Shaping a minibinder against a YdhG-like domain

The starting design was a 73-residue helical minibinder that laid its second and third helices across the strands and loops of its target, a YdhG-like domain-containing protein from Alphaproteobacteria.

Target sequence: MDKSVKAQITQELSEIILDVMPDAALLDKYGGIIVERIAGEPKTHCCGYFIYAQHVSLEFSSGVLLPDPDNILEGRGKLRRHIKLMNSQDLQTKQCRHFLEQVAKF

Starting binder sequence: MSPEERRRLFRRVLRRFRREVAAAIRNGTDPRAVLAEIRAEVAAIDDPPVNDVYIEAMEQAIDEYEELVARSQ

Folding the sequences together gives this model.
């Protein structure tokens, strides 16, 4: 996946996250970005995004709790679910803002 | 890959990541730096089914390390 596409996706994710969760902190941790819903409160870690060779992953720490009637979320973890993003259009077609709004209410 | 193959790969990869984190703790190196290096390795995997397994194992190793830190506080 092209570096400019990865950069565009991650920039858009950061903008959506801060719009939806204005008190959040985005932290560089474990080679990616994790999100504390409330800055300085590690227990509020709710999501993150990570760049891989063929996609950007938007990950939800308790994704199993998110209503997902269209089966958009992927993952085999006990709690974690994610969305694979291949381009900026995926942000909308895979409802990234909607899921982030639900996570913001946790 | 078959579900059985996926489970076997997951266990092997998770065991390796666990050993690397444990070695860092024993040697006094920062386990967070080791986990960041692990994510860099995982980020280079081009095969999506294999990449998914490595991501799952890495995330579990991160969770286990964070639980260990929480208990020691």
């Amino acid at each position: 996946m092209d570096k400019s596409v990865k950069a565009q996706i991650t920039q858009e994710l950061s903008e959506i996250i801060l719009d939806v969760m204005p008190d959040a902190a985005l932290l560089d941790k474990y080679g990616g970005i994790i999100v504390e819903r409330i800055a300085g409160e590690p227990k509020t870690h709710c999501c993150g995004y990570f760049i891989y060779a063929q996609h950007v992953s938007l990950e939800f720490s308790s994704g199993v709790l998110l209503p997902d009637p269209d089966n958009i979320l992927e993952g085999r973890g006990k709690l974690r679910r994610h969305i694979k993003l291949m381009n900026s259009q995926d942000l909308q077609t895979k409802q990234c803002r909607h899921f982030l709004e639900q996570v913001a209410k946790f | 890959m078959s579900p059985e193959e996926r489970r076997r790969l997951f266990r092997r990869v998770l065991r390796r990541f666990r050993r690397e984190v444990a070695a860092a703790i024993r040697n006094g190196t920062d386990p967070r730096a080791v986990l960041a290096e692990i994510r860099a390795e995982v980020a280079a995997i081009d095969d999506p089914p294999v990449n998914d397994v490595y991501i799952e194992a890495m995330e579990q190793a991160i969770d286990e390390y964070e639980e260990l830190v929480a208990r020691s506080q």

Two target tyrosines organized the interface. The binder's Arg32, Leu35, Ala36, Ile62 and Glu66 gathered around target Tyr30, while its Val42, Ala43 and Ile55 met target Tyr52, and its Arg39 reached both. Binder Asp52 and Asp63 formed salt bridges with target Lys84 and Arg80, respectively. Like charges also sat close together: binder Arg6 beside target Arg76, and binder Glu59 beside the target's own Glu59.

Every structure and binding outcome here was predicted by computation, and none was measured in an assay. Each round mutated the working design, meaning the best design up to that point, and was judged against it.

Round 1. The I62A and D63R variant was predicted to bind far less avidly than the starting design. Binder Ile62 had rested against target Tyr30, and binder Asp63 had paired with target Arg80. The mutant could not be placed reliably on the target. Lost hydrophobic contact and charge repulsion were both plausible causes, but this round could not separate them.

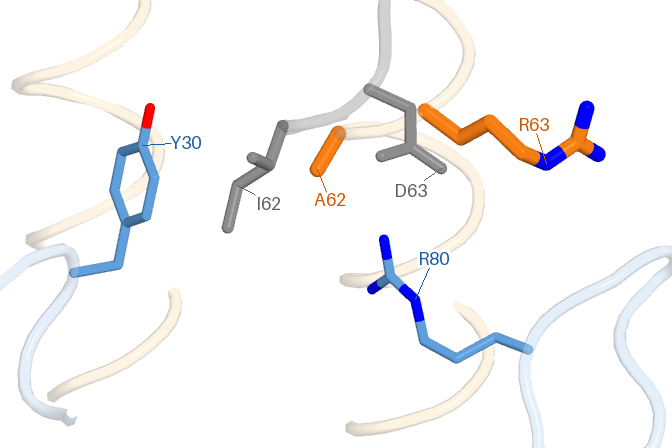
I62A and D63R near target Tyr30 and Arg80, with old side chains in gray, new ones in orange and target residues in blue. Throughout, dashed lines are the polar contacts of just the one model drawn; the text counts only contacts that most of the models share.

Round 2. Benchmarked against the working design, N51W ranked far lower for predicted binding. Binder Asn51, on helix 3, had only grazed target Tyr52 and His55, and the mutant had no dependable bound arrangement. Light contact does not guarantee spare room, and tryptophan may simply have been too large.

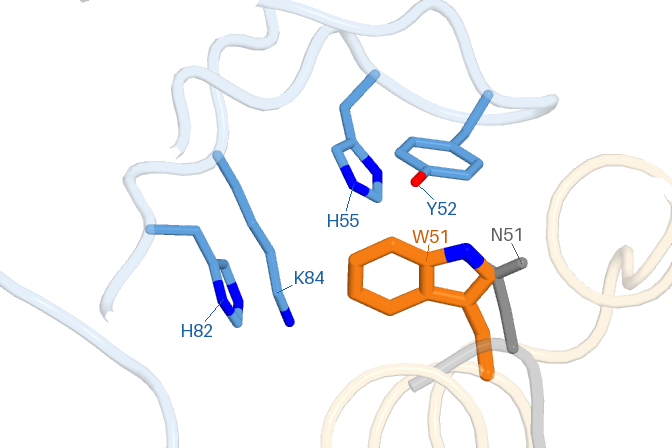
N51W beside target Tyr52, His55, His82 and Lys84.

Round 3. The R39K mutant was expected to bind less avidly than the working design. From helix 2, binder Arg39 had hydrogen-bonded to the target's Tyr52 and to the backbone of its Tyr30. Lysine still lay against target Tyr30 and Phe50 but lost those bonds and the contact with target Gly31. Preserving the positive charge was evidently not enough.

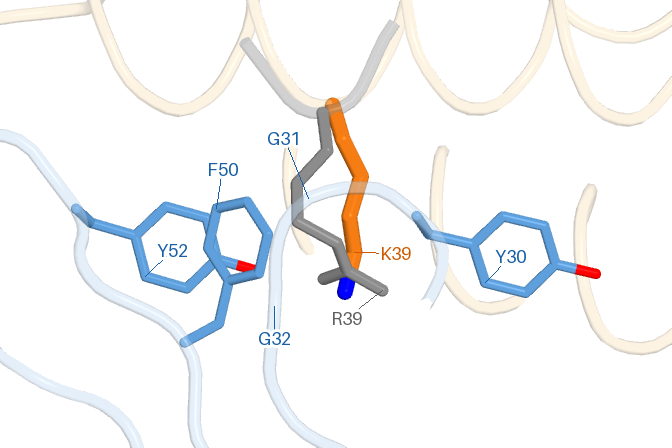
R39K among target Tyr30, Gly31, Phe50 and Tyr52.

Round 4. The A43W variant was one to drop, with far worse predicted binding. Binder Ala43 had nestled against target Tyr52, close enough for a backbone-to-backbone hydrogen bond with target Ala53. No trustworthy complex emerged for the mutant, probably because so close an approach left no space for an indole ring.

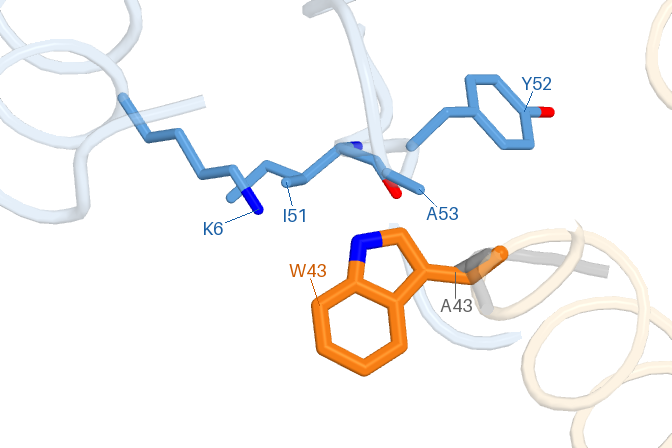
A43W with target Ile51, Tyr52 and Ala53.

Round 5. I55K was predicted to yield a looser binder. Binder Ile55, on helix 3, had leaned on target Tyr52. Lysine kept that contact and added a hydrogen bond to target Ser57 and a salt bridge with target Glu59. These gains may not have repaid the cost of stripping water from a charged group.

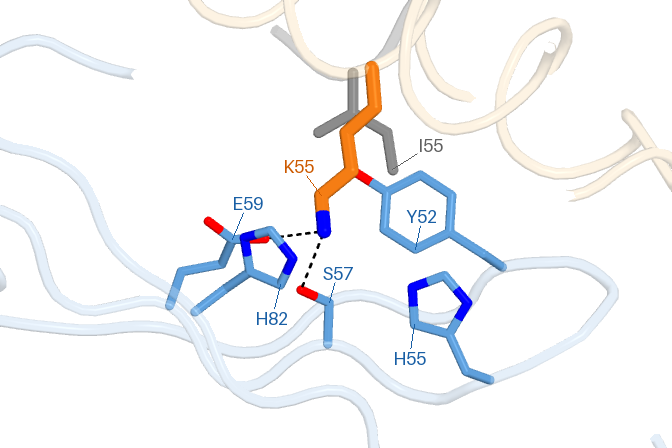
I55K near target Tyr52, Ser57 and Glu59.

Round 6. With E59Q and I62L in place, the target was predicted to be engaged less well than by the working design. Binder Gln59 turned a like-charge encounter with target Glu59 into a hydrogen bond and stayed against target Arg80. Binder Leu62 also met that arginine, whereas isoleucine had met target Tyr30. Leaving the tyrosine may have outweighed the new bond, though neither mutation was tested alone.

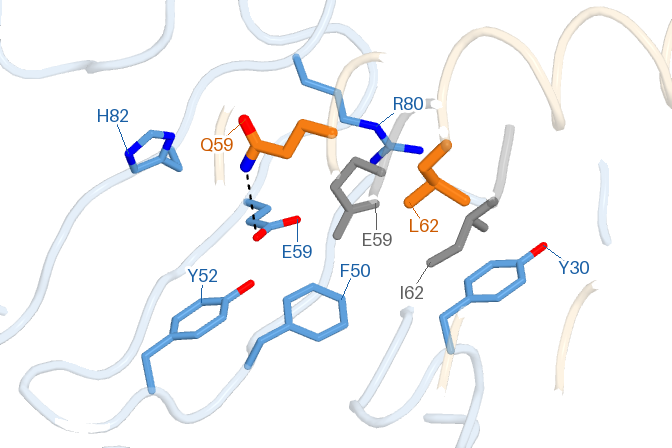
E59Q and I62L alongside target Tyr30, Glu59 and Arg80.

Round 7. The R32A variant was predicted to bind more avidly, and it became the working design. Arginine and alanine at this helix 2 position both touched target Tyr30, so the contacts did not explain the gain. Removing a flexible, positive side chain near target Lys29 may have helped.

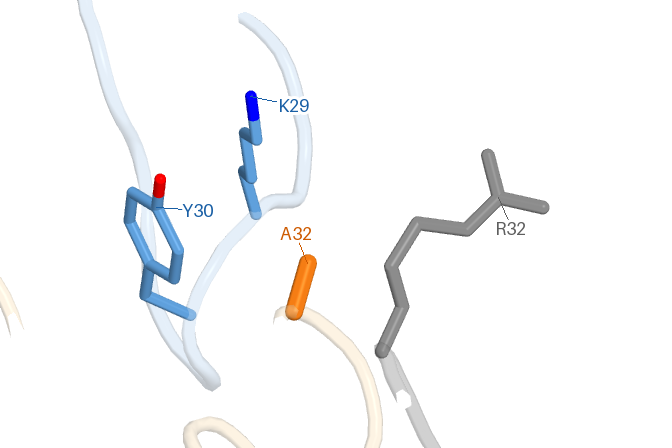
R32A next to target Lys29 and Tyr30.

Round 8. Set against the new working design, M58H ranked about equally for predicted binding and was not kept. Binder Met58 had lain against target Tyr52, while histidine only brushed target Tyr30. Elsewhere, binder Glu59 came into contact with target Glu59. The methionine's contribution appeared dispensable.

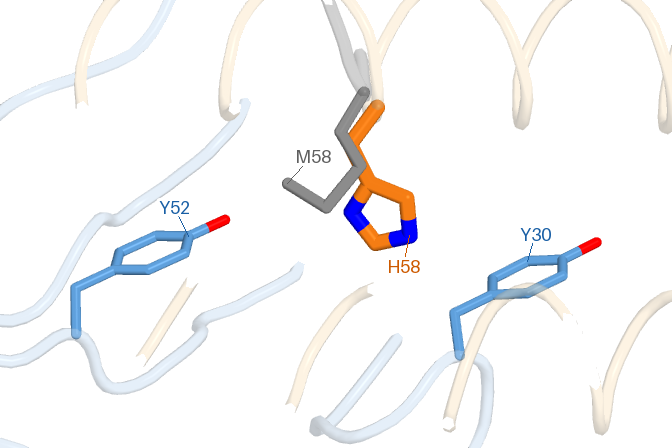
M58H with target Tyr30 and Tyr52.

Round 9. The D63R mutant was expected to bind less avidly than the working design. Binder Asp63's salt bridge with target Arg80 gave way to a glancing contact with target Ser61, and binder Arg39 stopped resting against target Tyr52. An acid apparently suited this position. The steeper fall in round 1 hinted that I62A had also hurt, although the parent designs differed.

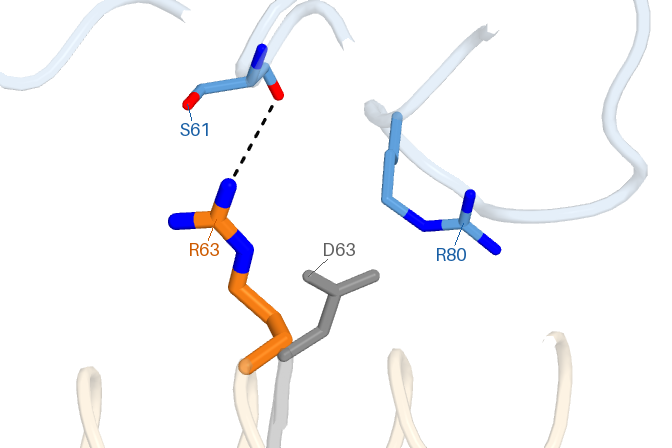
D63R near target Ser61 and Arg80.

Round 10. The P48R and D52E variant was set aside, as its computed binding was worse. Binder position 48 skimmed target Gln54 before and after, and binder Glu52 preserved the salt bridge with target Lys84. Binder Glu66 gained a hydrogen bond to target His45, while binder Met58 left target Tyr52. These shifts neither explained the decline nor implicated one mutation.

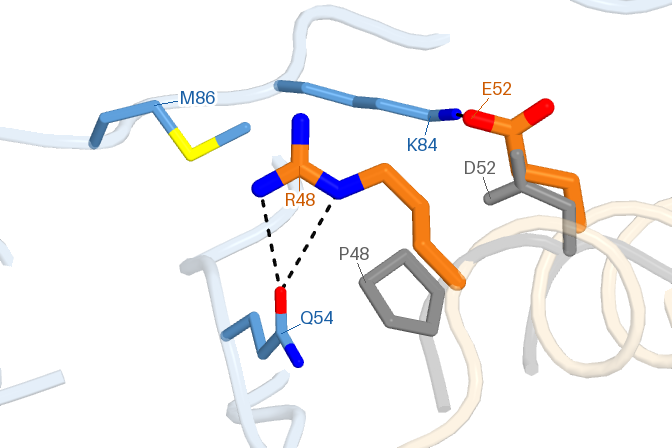
P48R and D52E beside target Gln54, Lys84 and Met86.

Round 11. R39K and V42L, applied together, yielded a far looser predicted binder. In the working design, binder Arg39 now also formed a salt bridge with target Glu59. Lysine kept this and the hydrogen bond to target Tyr52, but lost the bond to the target's Tyr30 backbone. Binder Leu42 touched target Tyr52 as valine had, while binder Met58 lost that contact and binder Asp46 met target Gln54. The larger leucine may have nudged the helices out of position.

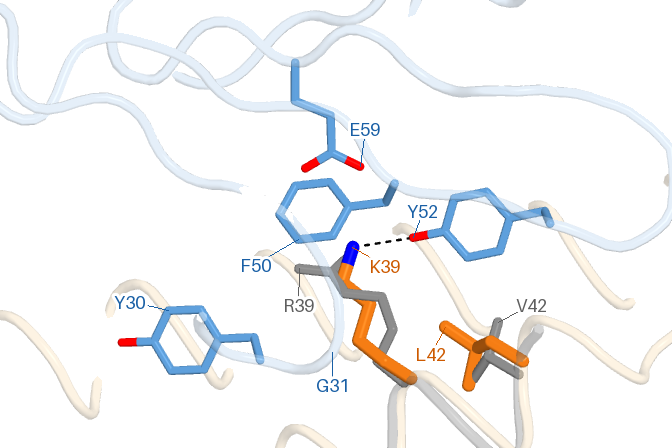
R39K and V42L among target Tyr30, Phe50, Tyr52 and Glu59.

Round 12. With I55Y in place, modelled engagement of the target was far worse. Tyrosine retained isoleucine's contact with target Tyr52, reached target His82, and hydrogen-bonded to target Ser57 and Glu59. However, binder Ile62 came off target Tyr30, binder Glu59 came off target Arg80, and binder Arg39 ended up near that same positive residue. The bulky ring seemed to win local contacts at the expense of the wider interface.

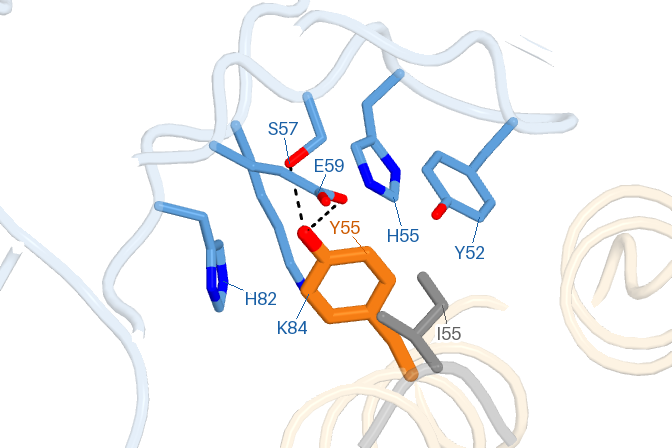
I55Y with target Tyr52, Ser57, Glu59 and His82.

Round 13. The R39K mutant, now carrying R32A, was again expected to bind less avidly than the working design. Lysine lay against target Tyr30, Phe50 and Tyr52 without arginine's hydrogen bonds or its salt bridge to target Glu59. The decline was smaller than in round 11, suggesting that V42L had added a penalty there.

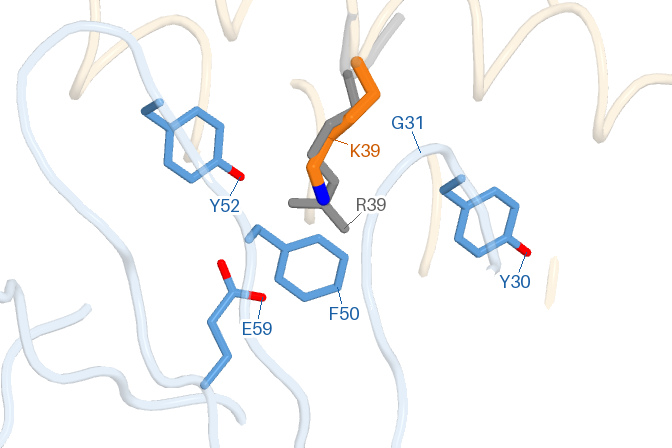
R39K beside target Tyr30, Phe50, Tyr52 and Glu59.

Round 14. Compared with the working design, the I55E and E59F variant ranked far lower for predicted binding. Binder Glu55 gained a hydrogen bond to target Tyr52 and a salt bridge with target Lys84, but sat near the negative target Glu59. Binder Phe59 replaced an acid with a ring lying against target Glu59, Arg80 and His82, while the binder's Ala32, Arg39 and Met58 lost packing with the target tyrosines. The pair may have just moved the repulsion to a less forgiving spot.

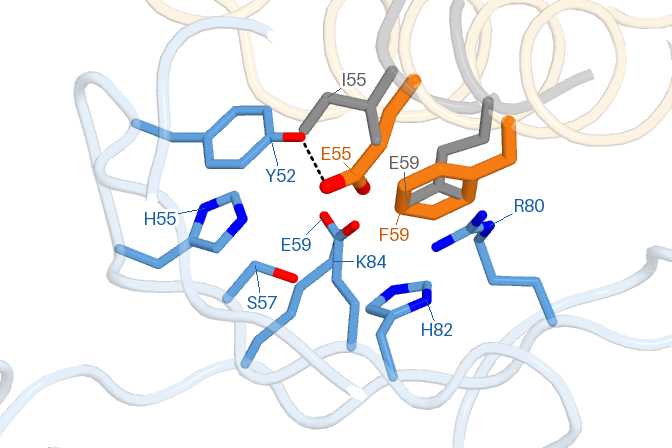
I55E and E59F near target Tyr52, Glu59, Arg80, His82 and Lys84.

Round 15. The R39N mutant was expected to bind more avidly, and it was carried forward with R32A. Asparagine kept the hydrogen bond to target Tyr52 but gave up arginine's links to the target's Tyr30 backbone and Glu59. Meanwhile, binder Ala32 reached target Lys29, and binder Glu59 hydrogen-bonded to target His82. Lost bonds alone therefore could not explain lysine's showing. Perhaps a short, neutral amide let the surfaces settle together as a long, charged lysine could not.

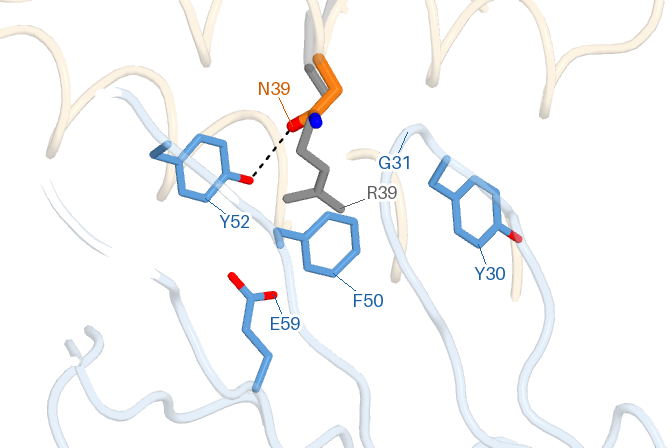
R39N among target Tyr30, Gly31, Phe50, Tyr52 and Glu59.

Round 16. The Q60L variant brought no predicted gain or loss, and the working design stood. Neither side chain at this helix 3 position made lasting contact with the target, which probably explained the indifference. Binder Asp63 lost its packing against target Arg80 at no apparent cost.

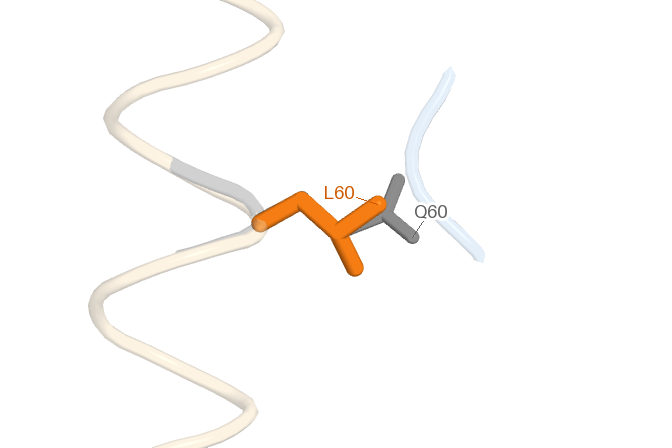
Q60L on the binder, with no target residue near enough to draw.

Round 17. I55V yielded a binder computed to be about equivalent to the working design, so isoleucine stayed. Valine met target Tyr52 just as isoleucine did. A nonpolar side chain one carbon smaller seemed sufficient to do the same job.

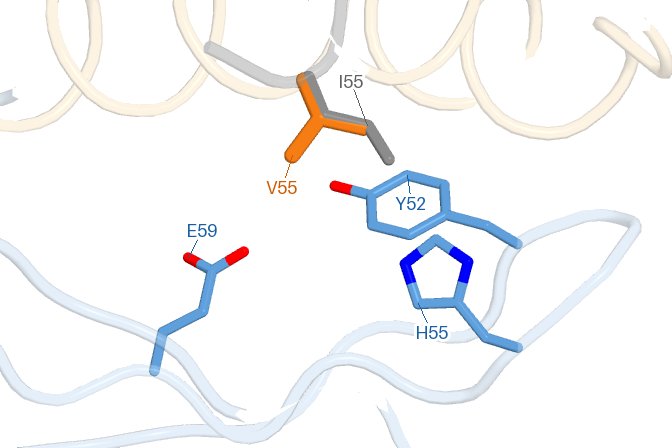
I55V beside target Tyr52, His55 and Glu59.

Round 18. With I55M and E59F in place, the target was predicted to be engaged better, and both joined the working design. Binder Met55 kept target Tyr52 and extended to target His82. Binder Phe59 gave up the hydrogen bond to that histidine, but removed the like-charge pairing and lay against target Phe50, Glu59 and Arg80. Among other shifts, binder Asn39 reached target Gly31 and Phe50, while binder Ile62 left the latter. Neither mutation could take sole credit, but since E59F also featured in round 14, Glu55 looked the likelier culprit there.

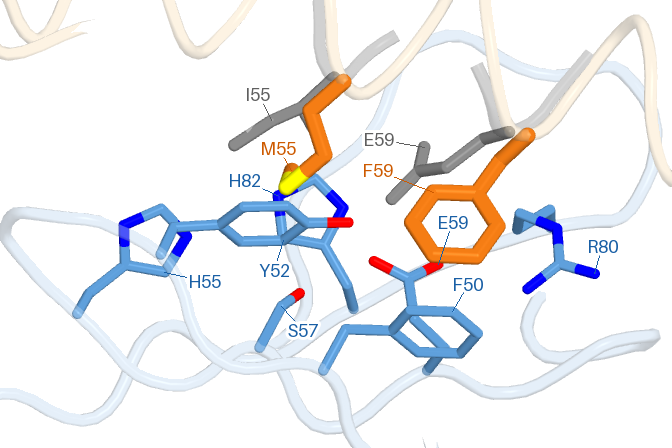
I55M and E59F with target Phe50, Tyr52, Glu59, Arg80 and His82.

Round 19. The F59K variant was predicted to bind about as well as the working design and was not adopted. Lysine preserved phenylalanine's contacts with target Phe50, Glu59 and Arg80, adding a salt bridge with that glutamate and a hydrogen bond to target Tyr52. Binder Met58 gained contact with target Phe50 as binder Asn39 lost it. Charge pairing may have compensated for the missing ring.

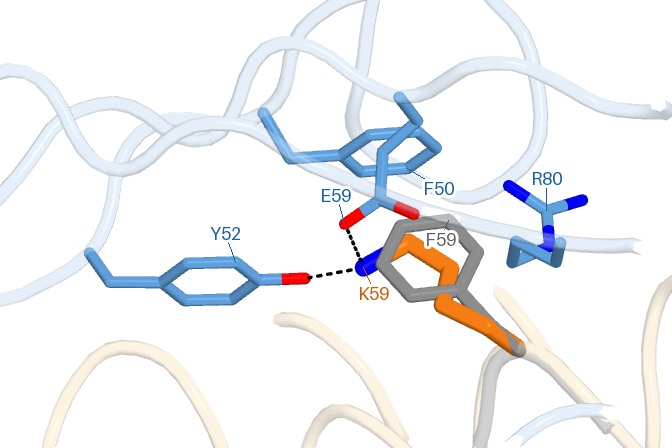
F59K near target Phe50, Tyr52, Glu59 and Arg80.

The best design overall came from round 18 and carried R32A, R39N, I55M and E59F. It ranked far above the start for predicted binding, and its interface was modelled with confidence.

Final binder sequence: MSPEERRRLFRRVLRRFRREVAAAIRNGTDPAAVLAEINAEVAAIDDPPVNDVYMEAMFQAIDEYEELVARSQ

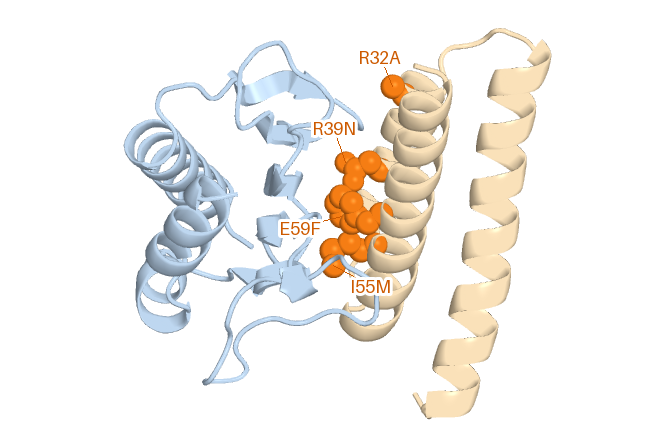
The whole final complex, with the target in pale blue, the binder in pale orange and side chains that differ from the start as orange spheres.

The predictions favored a binder that covered the target's Tyr30 and Tyr52 with modest, mostly nonpolar side chains. Binder Ala32, Leu35, Ala36 and Ile62 surrounded the first, with Glu66 supplying a hydrogen bond, while binder Val42, Ala43 and Met55 met the second. Alanine was preferred to arginine at binder position 32. At position 39, a short hydrogen-bonding asparagine did best, followed by arginine and then lysine.

On binder helix 3, the models favored a nonpolar, nonaromatic residue at position 55: isoleucine, valine or, alongside Phe59, methionine. Position 59 accepted phenylalanine or lysine about equally, neither of which set an acid against target Glu59. Binder Asp52 and Asp63 remained the partners of target Lys84 and Arg80.

The predictions argued against tryptophan at binder positions 43 and 51, tyrosine or a charge at 55, and charge reversal at 63. Less directly, they also discouraged enlarging Val42 or replacing Ile62. Extra hydrogen bonds and salt bridges often accompanied poorer predicted binding, so the better guide was whether a side chain fitted its site while leaving the rest of the interface well seated.